# Side-chain replacements in a minibinder against ribosomal protein uL23

The binder covers a surface of the bacterial large ribosomal subunit protein uL23 made of strands, neighboring loops and a short helix, where hydrophobic side chains lie among many basic ones.

Target sequence: MKDPYSIIVKPHITEKSVALSYGSDRIKDEAELVRKYTFIVNRDANKIEIKQAIEAIYNKAINVTDVRTIKVLGKKRRRGQSTGYEPDRKKAIITLAKGQMLEDYGV

Starting binder, 94 residues: SEQERRDLEEFRAAAEAALQRLARNKGNEEAMDAIRAEFVAIMDDFVRRHGASGLADQVIDPNLRRQFEEARNKDAEDVLIVLIDEIDEYREEQ

Predicted structure:
Amino acid sequence: MKDPYSIIVKPHITEKSVALSYGSDRIKDEAELVRKYTFIVNRDANKIEIKQAIEAIYNKAINVTDVRTIKVLGKKRRRGQSTGYEPDRKKAIITLAKGQMLEDYGV
Amino acid sequence: SEQERRDLEEFRAAAEAALQRLARNKGNEEAMDAIRAEFVAIMDDFVRRHGASGLADQVIDPNLRRQFEEARNKDAEDVLIVLIDEIDEYREEQ
């Protein structure tokens, strides 16, 4: 297996991704709560590699039940007087089995 | 501009509403198809209003748009999630 950190680049933290990590407001029982987490992953990574990498990094007892990958094109970025294009990125949204959560996701 | 900020917030709210409507209508392919078509029309309107300014190009990734239009109903929710995430990134960078 490849180095998991060559697959998982970093957690991706936004208002939306944080909201997903809390799961549905309608589910009050934490044991039934389904949480989703968003990461920037290697552009060449497939869903199997991503699942295995998450389980290796966080805890083998974690069960990733679904992985969605979406390629996002690099955007033009201006920083002071400099202009350039961000590299293309791949975002992965992983779904955990009910009741499971990742420790230290946004830390 | 202030109008652009309000229009972006309205667009984000529409995407969130579409996401929630898709979730509530799982298994109803006809309803889900209609919900997706309605959101495509909302995206088209946003692009028409904000294409010249560049705002639409900054928040609507062409790859995401294509994936949403081509996605099966079961996959459309995840594409919307990422679209909303891209709007959030844009707002945070401002």
């Amino acid at each position: 297996m490849k180095d998991p950190y060559s697959i998982i680049v970093k957690p991706h933290i936004t208002e939306k991704s944080v909201a997903l990590s809390y799961g549905s407001d309608r589910i009050k029982d934490e044991a039934e709560l389904v949480r989703k987490y968003t990461f920037i992953v290697n552009r060449d990574a497939n869903k199997i590699e991503i699942k295995q990498a998450i389980e290796a990094i966080y805890n083998k007892a974690i069960n990733v039940t679904d992985v969605r990958t979406i390629k996002v094109l690099g955007k033009k970025r201006r920083r002071g007087q400099s202009t350039g294009y961000e590299p293309d990125r791949k975002k992965a949204i992983i779904t955990l089995a009910k009741g499971q959560m990742l420790e230290d996701y946004g830390v | 501009s202030e109008q652009e900020r309000r229009d972006l917030e309205e667009f984000r709210a529409a995407a969130e509403a579409a996401l929630q409507r898709l979730a509530r209508n799982k298994g109803n392919e006809e309803a889900m198809d209609a919900i997706r078509a309605e959101f495509v029309a909302i995206m088209d309107d946003f692009v028409r209003r904000h294409g010249a300014s560049g705002l639409a190009d900054q928040v609507i990734d062409p790859n995401l748009r294509r994936q949403f239009e081509e996605a099966r109903n079961k996959d459309a929710e995840d594409v919307l999630i990422v679209l909303i995430d891209e709007i959030d990134e844009y707002r945070e960078e401002q």

All structures and effects on binding described here are computational predictions, not measurements.

## Trial 1: I84Q and E89S

Should the binder carry I84Q and E89S, both in helix 5, its predicted affinity falls sharply. Originally, I84 rests against target K16, while E89 hydrogen-bonds to target H12 and forms salt bridges with R89 and K91. The variant has no reliable pose, and either lost packing or lost charge could be responsible.

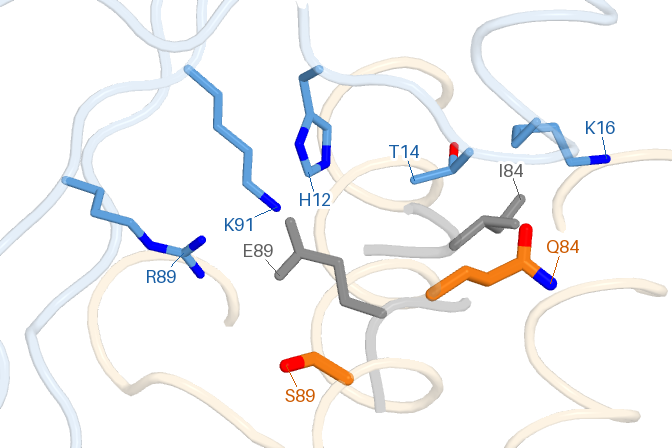
I84Q and E89S near target H12, K16, R89 and K91, with old side chains gray, new ones orange and target residues blue. Dashes in these pictures mark polar contacts in a single prediction; only those that persist from model to model count as bonds in the text.

## Trial 2: R12F

R12F, in helix 1, is expected to weaken the complex greatly. The arginine only grazes target E15 and K16, yet phenylalanine leaves the binder without a dependable placement. Such light contacts do not explain the loss.

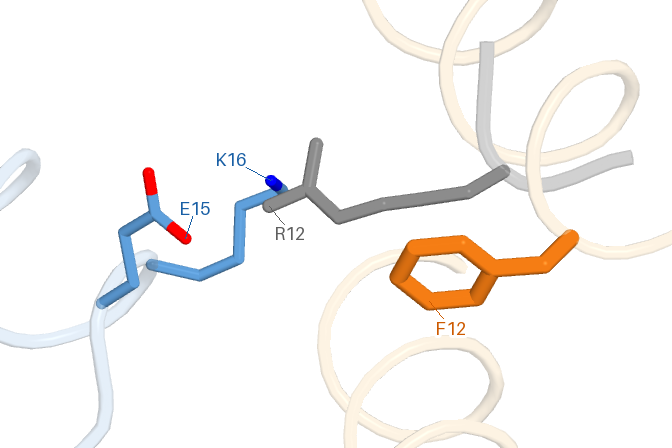
R12F beside target E15 and K16.

## Trial 3: E93D

With E93D in helix 5, predicted affinity holds about steady. The shorter aspartate withdraws from the like charge of target E86 and makes no lasting contact, suggesting that this repulsion costs little. The running best is unchanged.

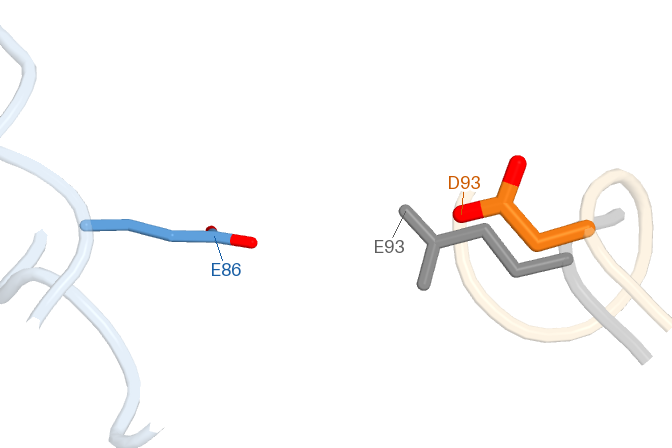
E93D and target E86.

## Trial 4: R12Y and V82I

R12Y with V82I reads as a large loss in predicted affinity. Y12 merely brushes target K16. In helix 5, the larger I82 extends valine's packing on target I70 to K91 and I93, but binder I81 loses its hold on K16 and I93. The preceding aromatic replacement casts suspicion on position 12, although neither change is isolated here.

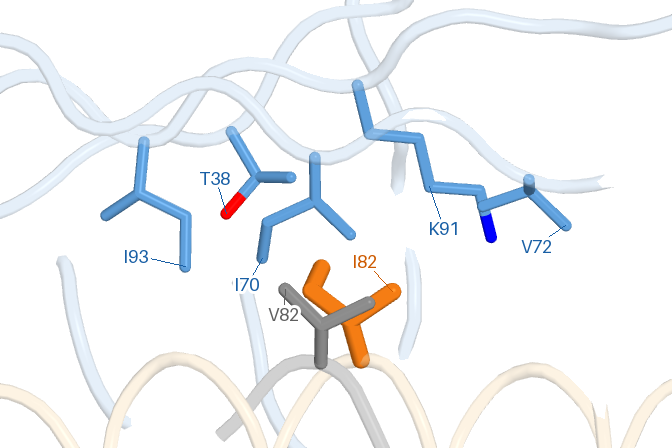
V82I among target T38, I70, V72, K91 and I93.

## Trial 5: I42T and Q67Y

Should the binder carry I42T and Q67Y, its predicted affinity rises. Position 42, in helix 2, makes no stable target contact either way. In helix 4, Q67 skims target I70 and K71, whereas Y67 packs against I70, and binder P62 now meets target L73. An aromatic ring covering a hydrophobic strand residue is a plausible benefit, but the credit belongs to the pair. Both are carried forward in the running best.

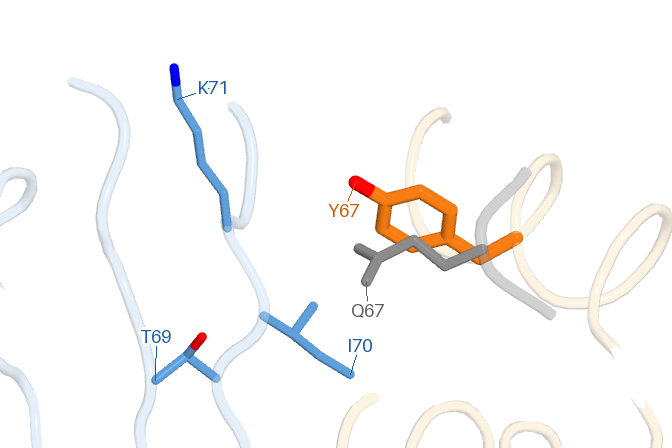
Q67Y beside target T69, I70 and K71.

## Trial 6: R12A and D88E

R12A and D88E together are expected to weaken the complex severely. A12 loses the arginine's faint contacts. In helix 5, E88 keeps aspartate's hydrogen bond to the target K16 backbone and adds bonds to T14 and the E15 backbone. However, it presses against the like-charged E15, whose salt bridge with binder R91 disappears. Either replacement could be at fault.

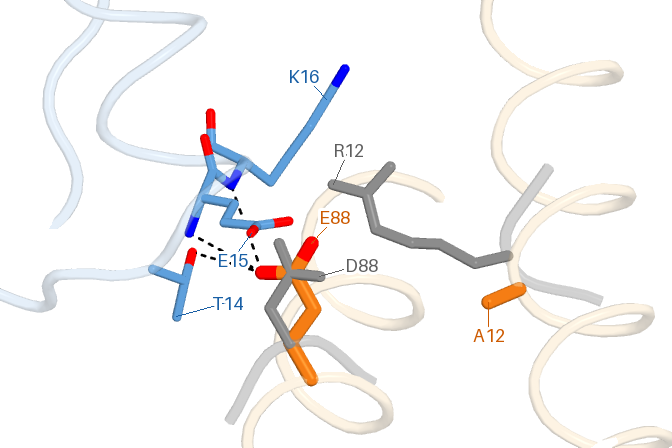
D88E and R12A near target T14, E15 and K16.

## Trial 7: D78E and E86Y

With D78E and E86Y in helix 5, predicted affinity drops steeply. In the running best, D78 pairs with target R68, and E86 lies against V72 while forming salt bridges with K75, R89 and K91. No credible pose remains. Placing neutral tyrosine in this basic cluster is the likelier cause, though the longer acid at 78 may contribute.

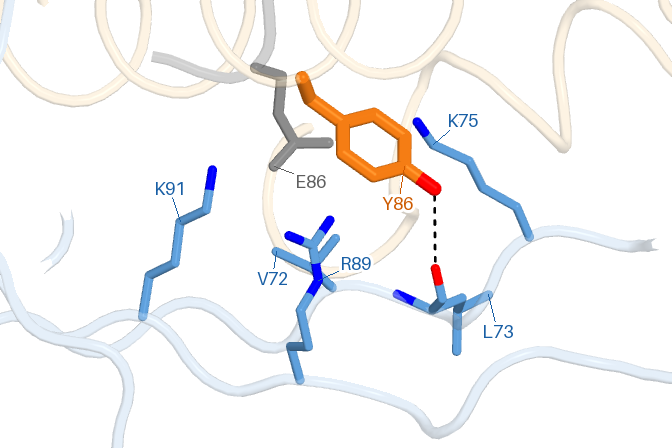
E86Y among target V72, L73, K75, R89 and K91.

## Trial 8: E89L

E89L reads as a large loss in predicted affinity. Leucine preserves the packing on target H12 but cannot form glutamate's salt bridges with R89 and K91. This single replacement suggests that position 89 needs its negative charge, consistent with the paired serine variant.

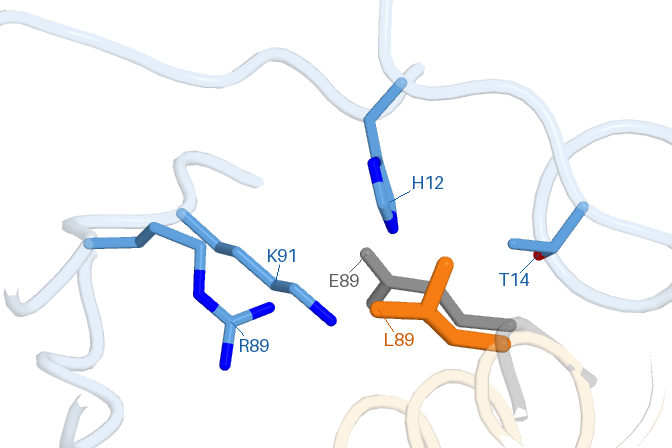
E89L near target H12, T14, R89 and K91.

## Trial 9: L64Q

Should the binder carry L64Q in helix 4, its predicted affinity falls. Leucine packs on target I70, whereas glutamine only grazes I70 and K71. Binder N63 loses its hydrogen bond to the K71 backbone, and a new bond from binder Q58 to the target K76 backbone does not compensate. Leucine apparently fits this hydrophobic spot better and steadies its neighbors.

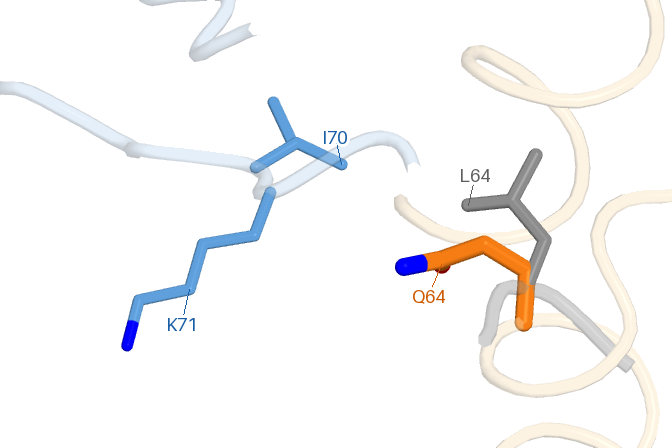
L64Q beside target I70 and K71.

## Trial 10: V79Q and D85R

V79Q and D85R, both in helix 5, are expected to weaken the complex greatly. V79 has only marginal contact with target I70, but D85 hydrogen-bonds to H12 and T14 and pairs with K91. The variant finds no trustworthy pose. Reversing the charge beside a lysine probably does the damage, although this pair cannot establish it.

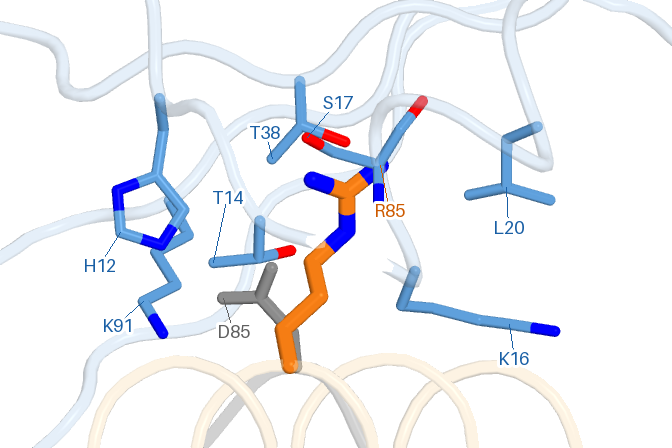
D85R, laid onto the earlier design's pose, near target H12, T14, K16, S17, L20 and K91.

## Trial 11: G51K and E69V

With G51K in a loop and E69V in helix 4, predicted affinity stays much the same. Neither position engages the target consistently before or after, which may explain the tolerance, although binder E86 stops packing on target V72. Neither replacement is retained.

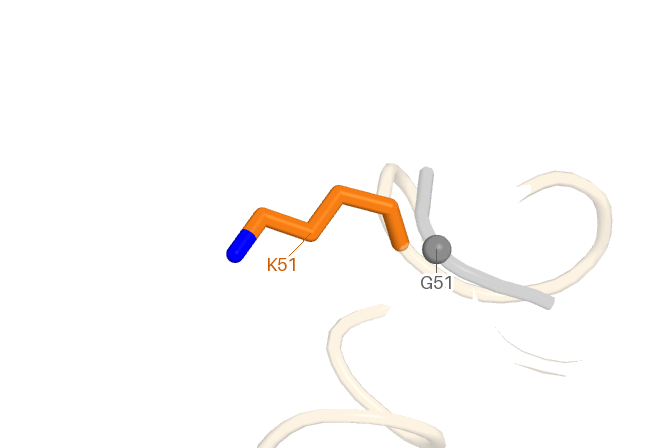
G51K, with no target residue close enough to draw.

## Trial 12: I81R

I81R, in helix 5, reads as a large loss in predicted affinity. Isoleucine nestles against target L20, I93 and K16, while arginine yields no reliable pose. A long, positive side chain seems ill suited to a hydrophobic patch bordered by lysine.

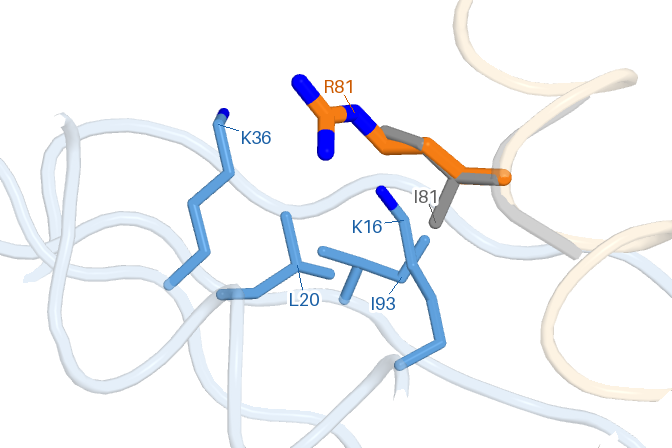
I81R, laid onto the earlier design's pose, among target K16, L20, K36 and I93.

## Trial 13: E86D

Should the binder carry E86D, its predicted affinity falls. Aspartate keeps the salt bridge with target K91 but loses those with K75 and R89, along with the packing on V72. Since the charge is conserved, reach appears to matter as well.

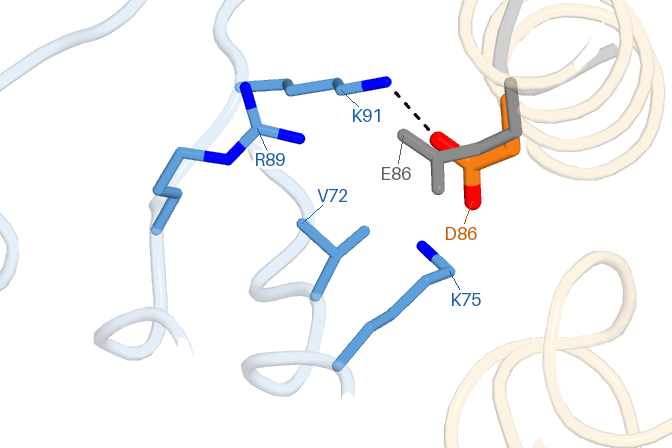
E86D near target V72, K75, R89 and K91.

## Trial 14: P62G

P62G, in helix 4, is expected to strengthen the complex. Proline packs on target L73, which glycine scarcely reaches, so the contacts do not explain the gain. A more flexible backbone may let neighboring residues settle against the target. G62 joins T42 and Y67 in the running best.

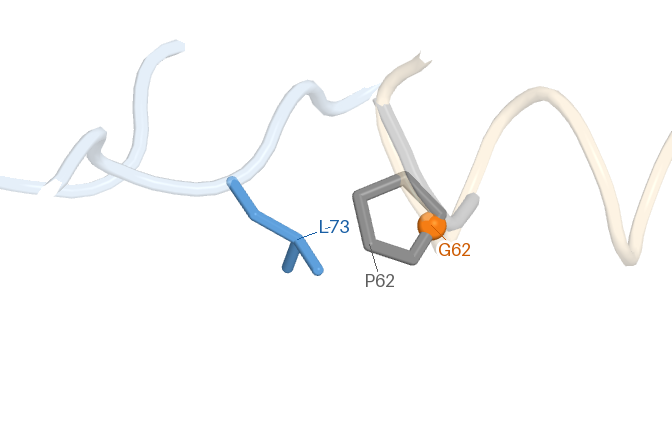
P62G beside target L73.

## Trial 15: L64M

With L64M, predicted affinity declines. Leucine now packs on target I70 and V72, but methionine holds neither, and binder D61 and E86 also lose contact with V72. Taken with the glutamine variant, this suggests a need for leucine's branched shape, beyond hydrophobicity alone.

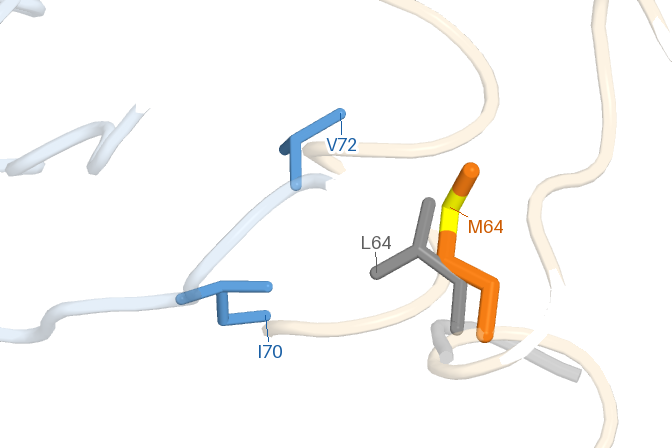
L64M beside target I70 and V72.

## Trial 16: V82S

V82S reads as a large loss in predicted affinity. Valine sits against target I70, and with serine the binder has no dependable pose. A small hydroxyl side chain probably leaves this hydrophobic surface poorly covered.

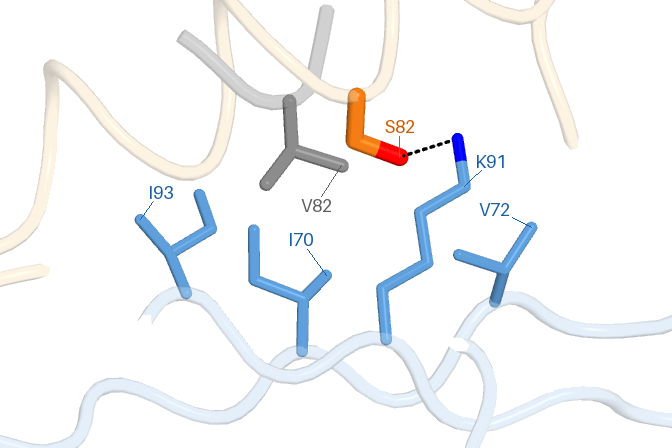
V82S among target I70, V72, K91 and I93.

## Trial 17: N63I

Should the binder carry N63I in helix 4, its predicted affinity falls. Asparagine hydrogen-bonds to the target K71 backbone and lies against L73, while isoleucine does neither. Binder L64 also loses its packing on I70, and E86 its packing on V72. The amide may therefore help align this helix along the strand.

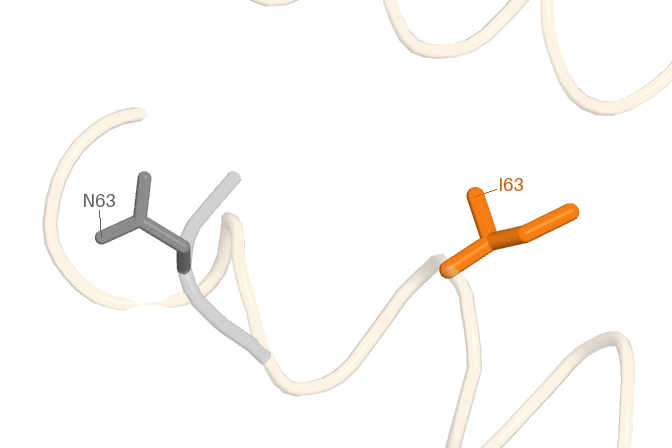
N63I, with the old binder laid onto the new pose and no target residue close enough to draw.

## The final design and what the target favors

The best design comes from trial 14 and carries I42T, P62G and Q67Y. It has a confidently modelled interface and is predicted to bind far better than the starting design, although Y67 is not among its steady contacts.

Final binder: SEQERRDLEEFRAAAEAALQRLARNKGNEEAMDAIRAEFVATMDDFVRRHGASGLADQVIDGNLRRYFEEARNKDAEDVLIVLIDEIDEYREEQ

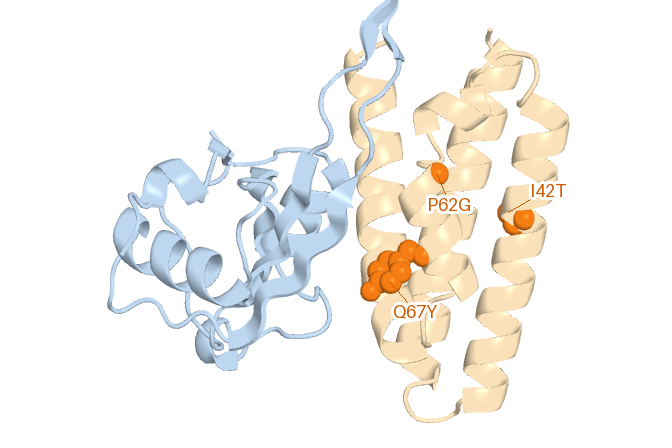
The final complex, with the target pale blue, the binder pale orange and side chains that differ from the start as orange spheres.

The predictions favor an interface carried by helix 5, with acids facing the target's basic residues. Binder positions 86 and 89 prefer glutamate, which reaches target R89 and K91 and, from position 86, K75. Binder D78 and D85 pair with target R68 and K91, respectively, although both are tested only alongside other replacements.

Between these charges, the predictions favor branched hydrophobic side chains: binder I81 against target K16 and I93, V82 against I70, and L64 against I70 and V72. At the strand's edge they favor the hydrogen-bonding amide of binder N63, preceded by glycine rather than proline.

The changes to avoid, by the same predictions, are removing the charge at 89, shortening the acid at 86, placing polar or charged groups at 64, 81 or 82, and exchanging L64 for methionine. Binder R12 is also best retained, since every variant lacking it is predicted to bind far worse, despite its slight contact with the target.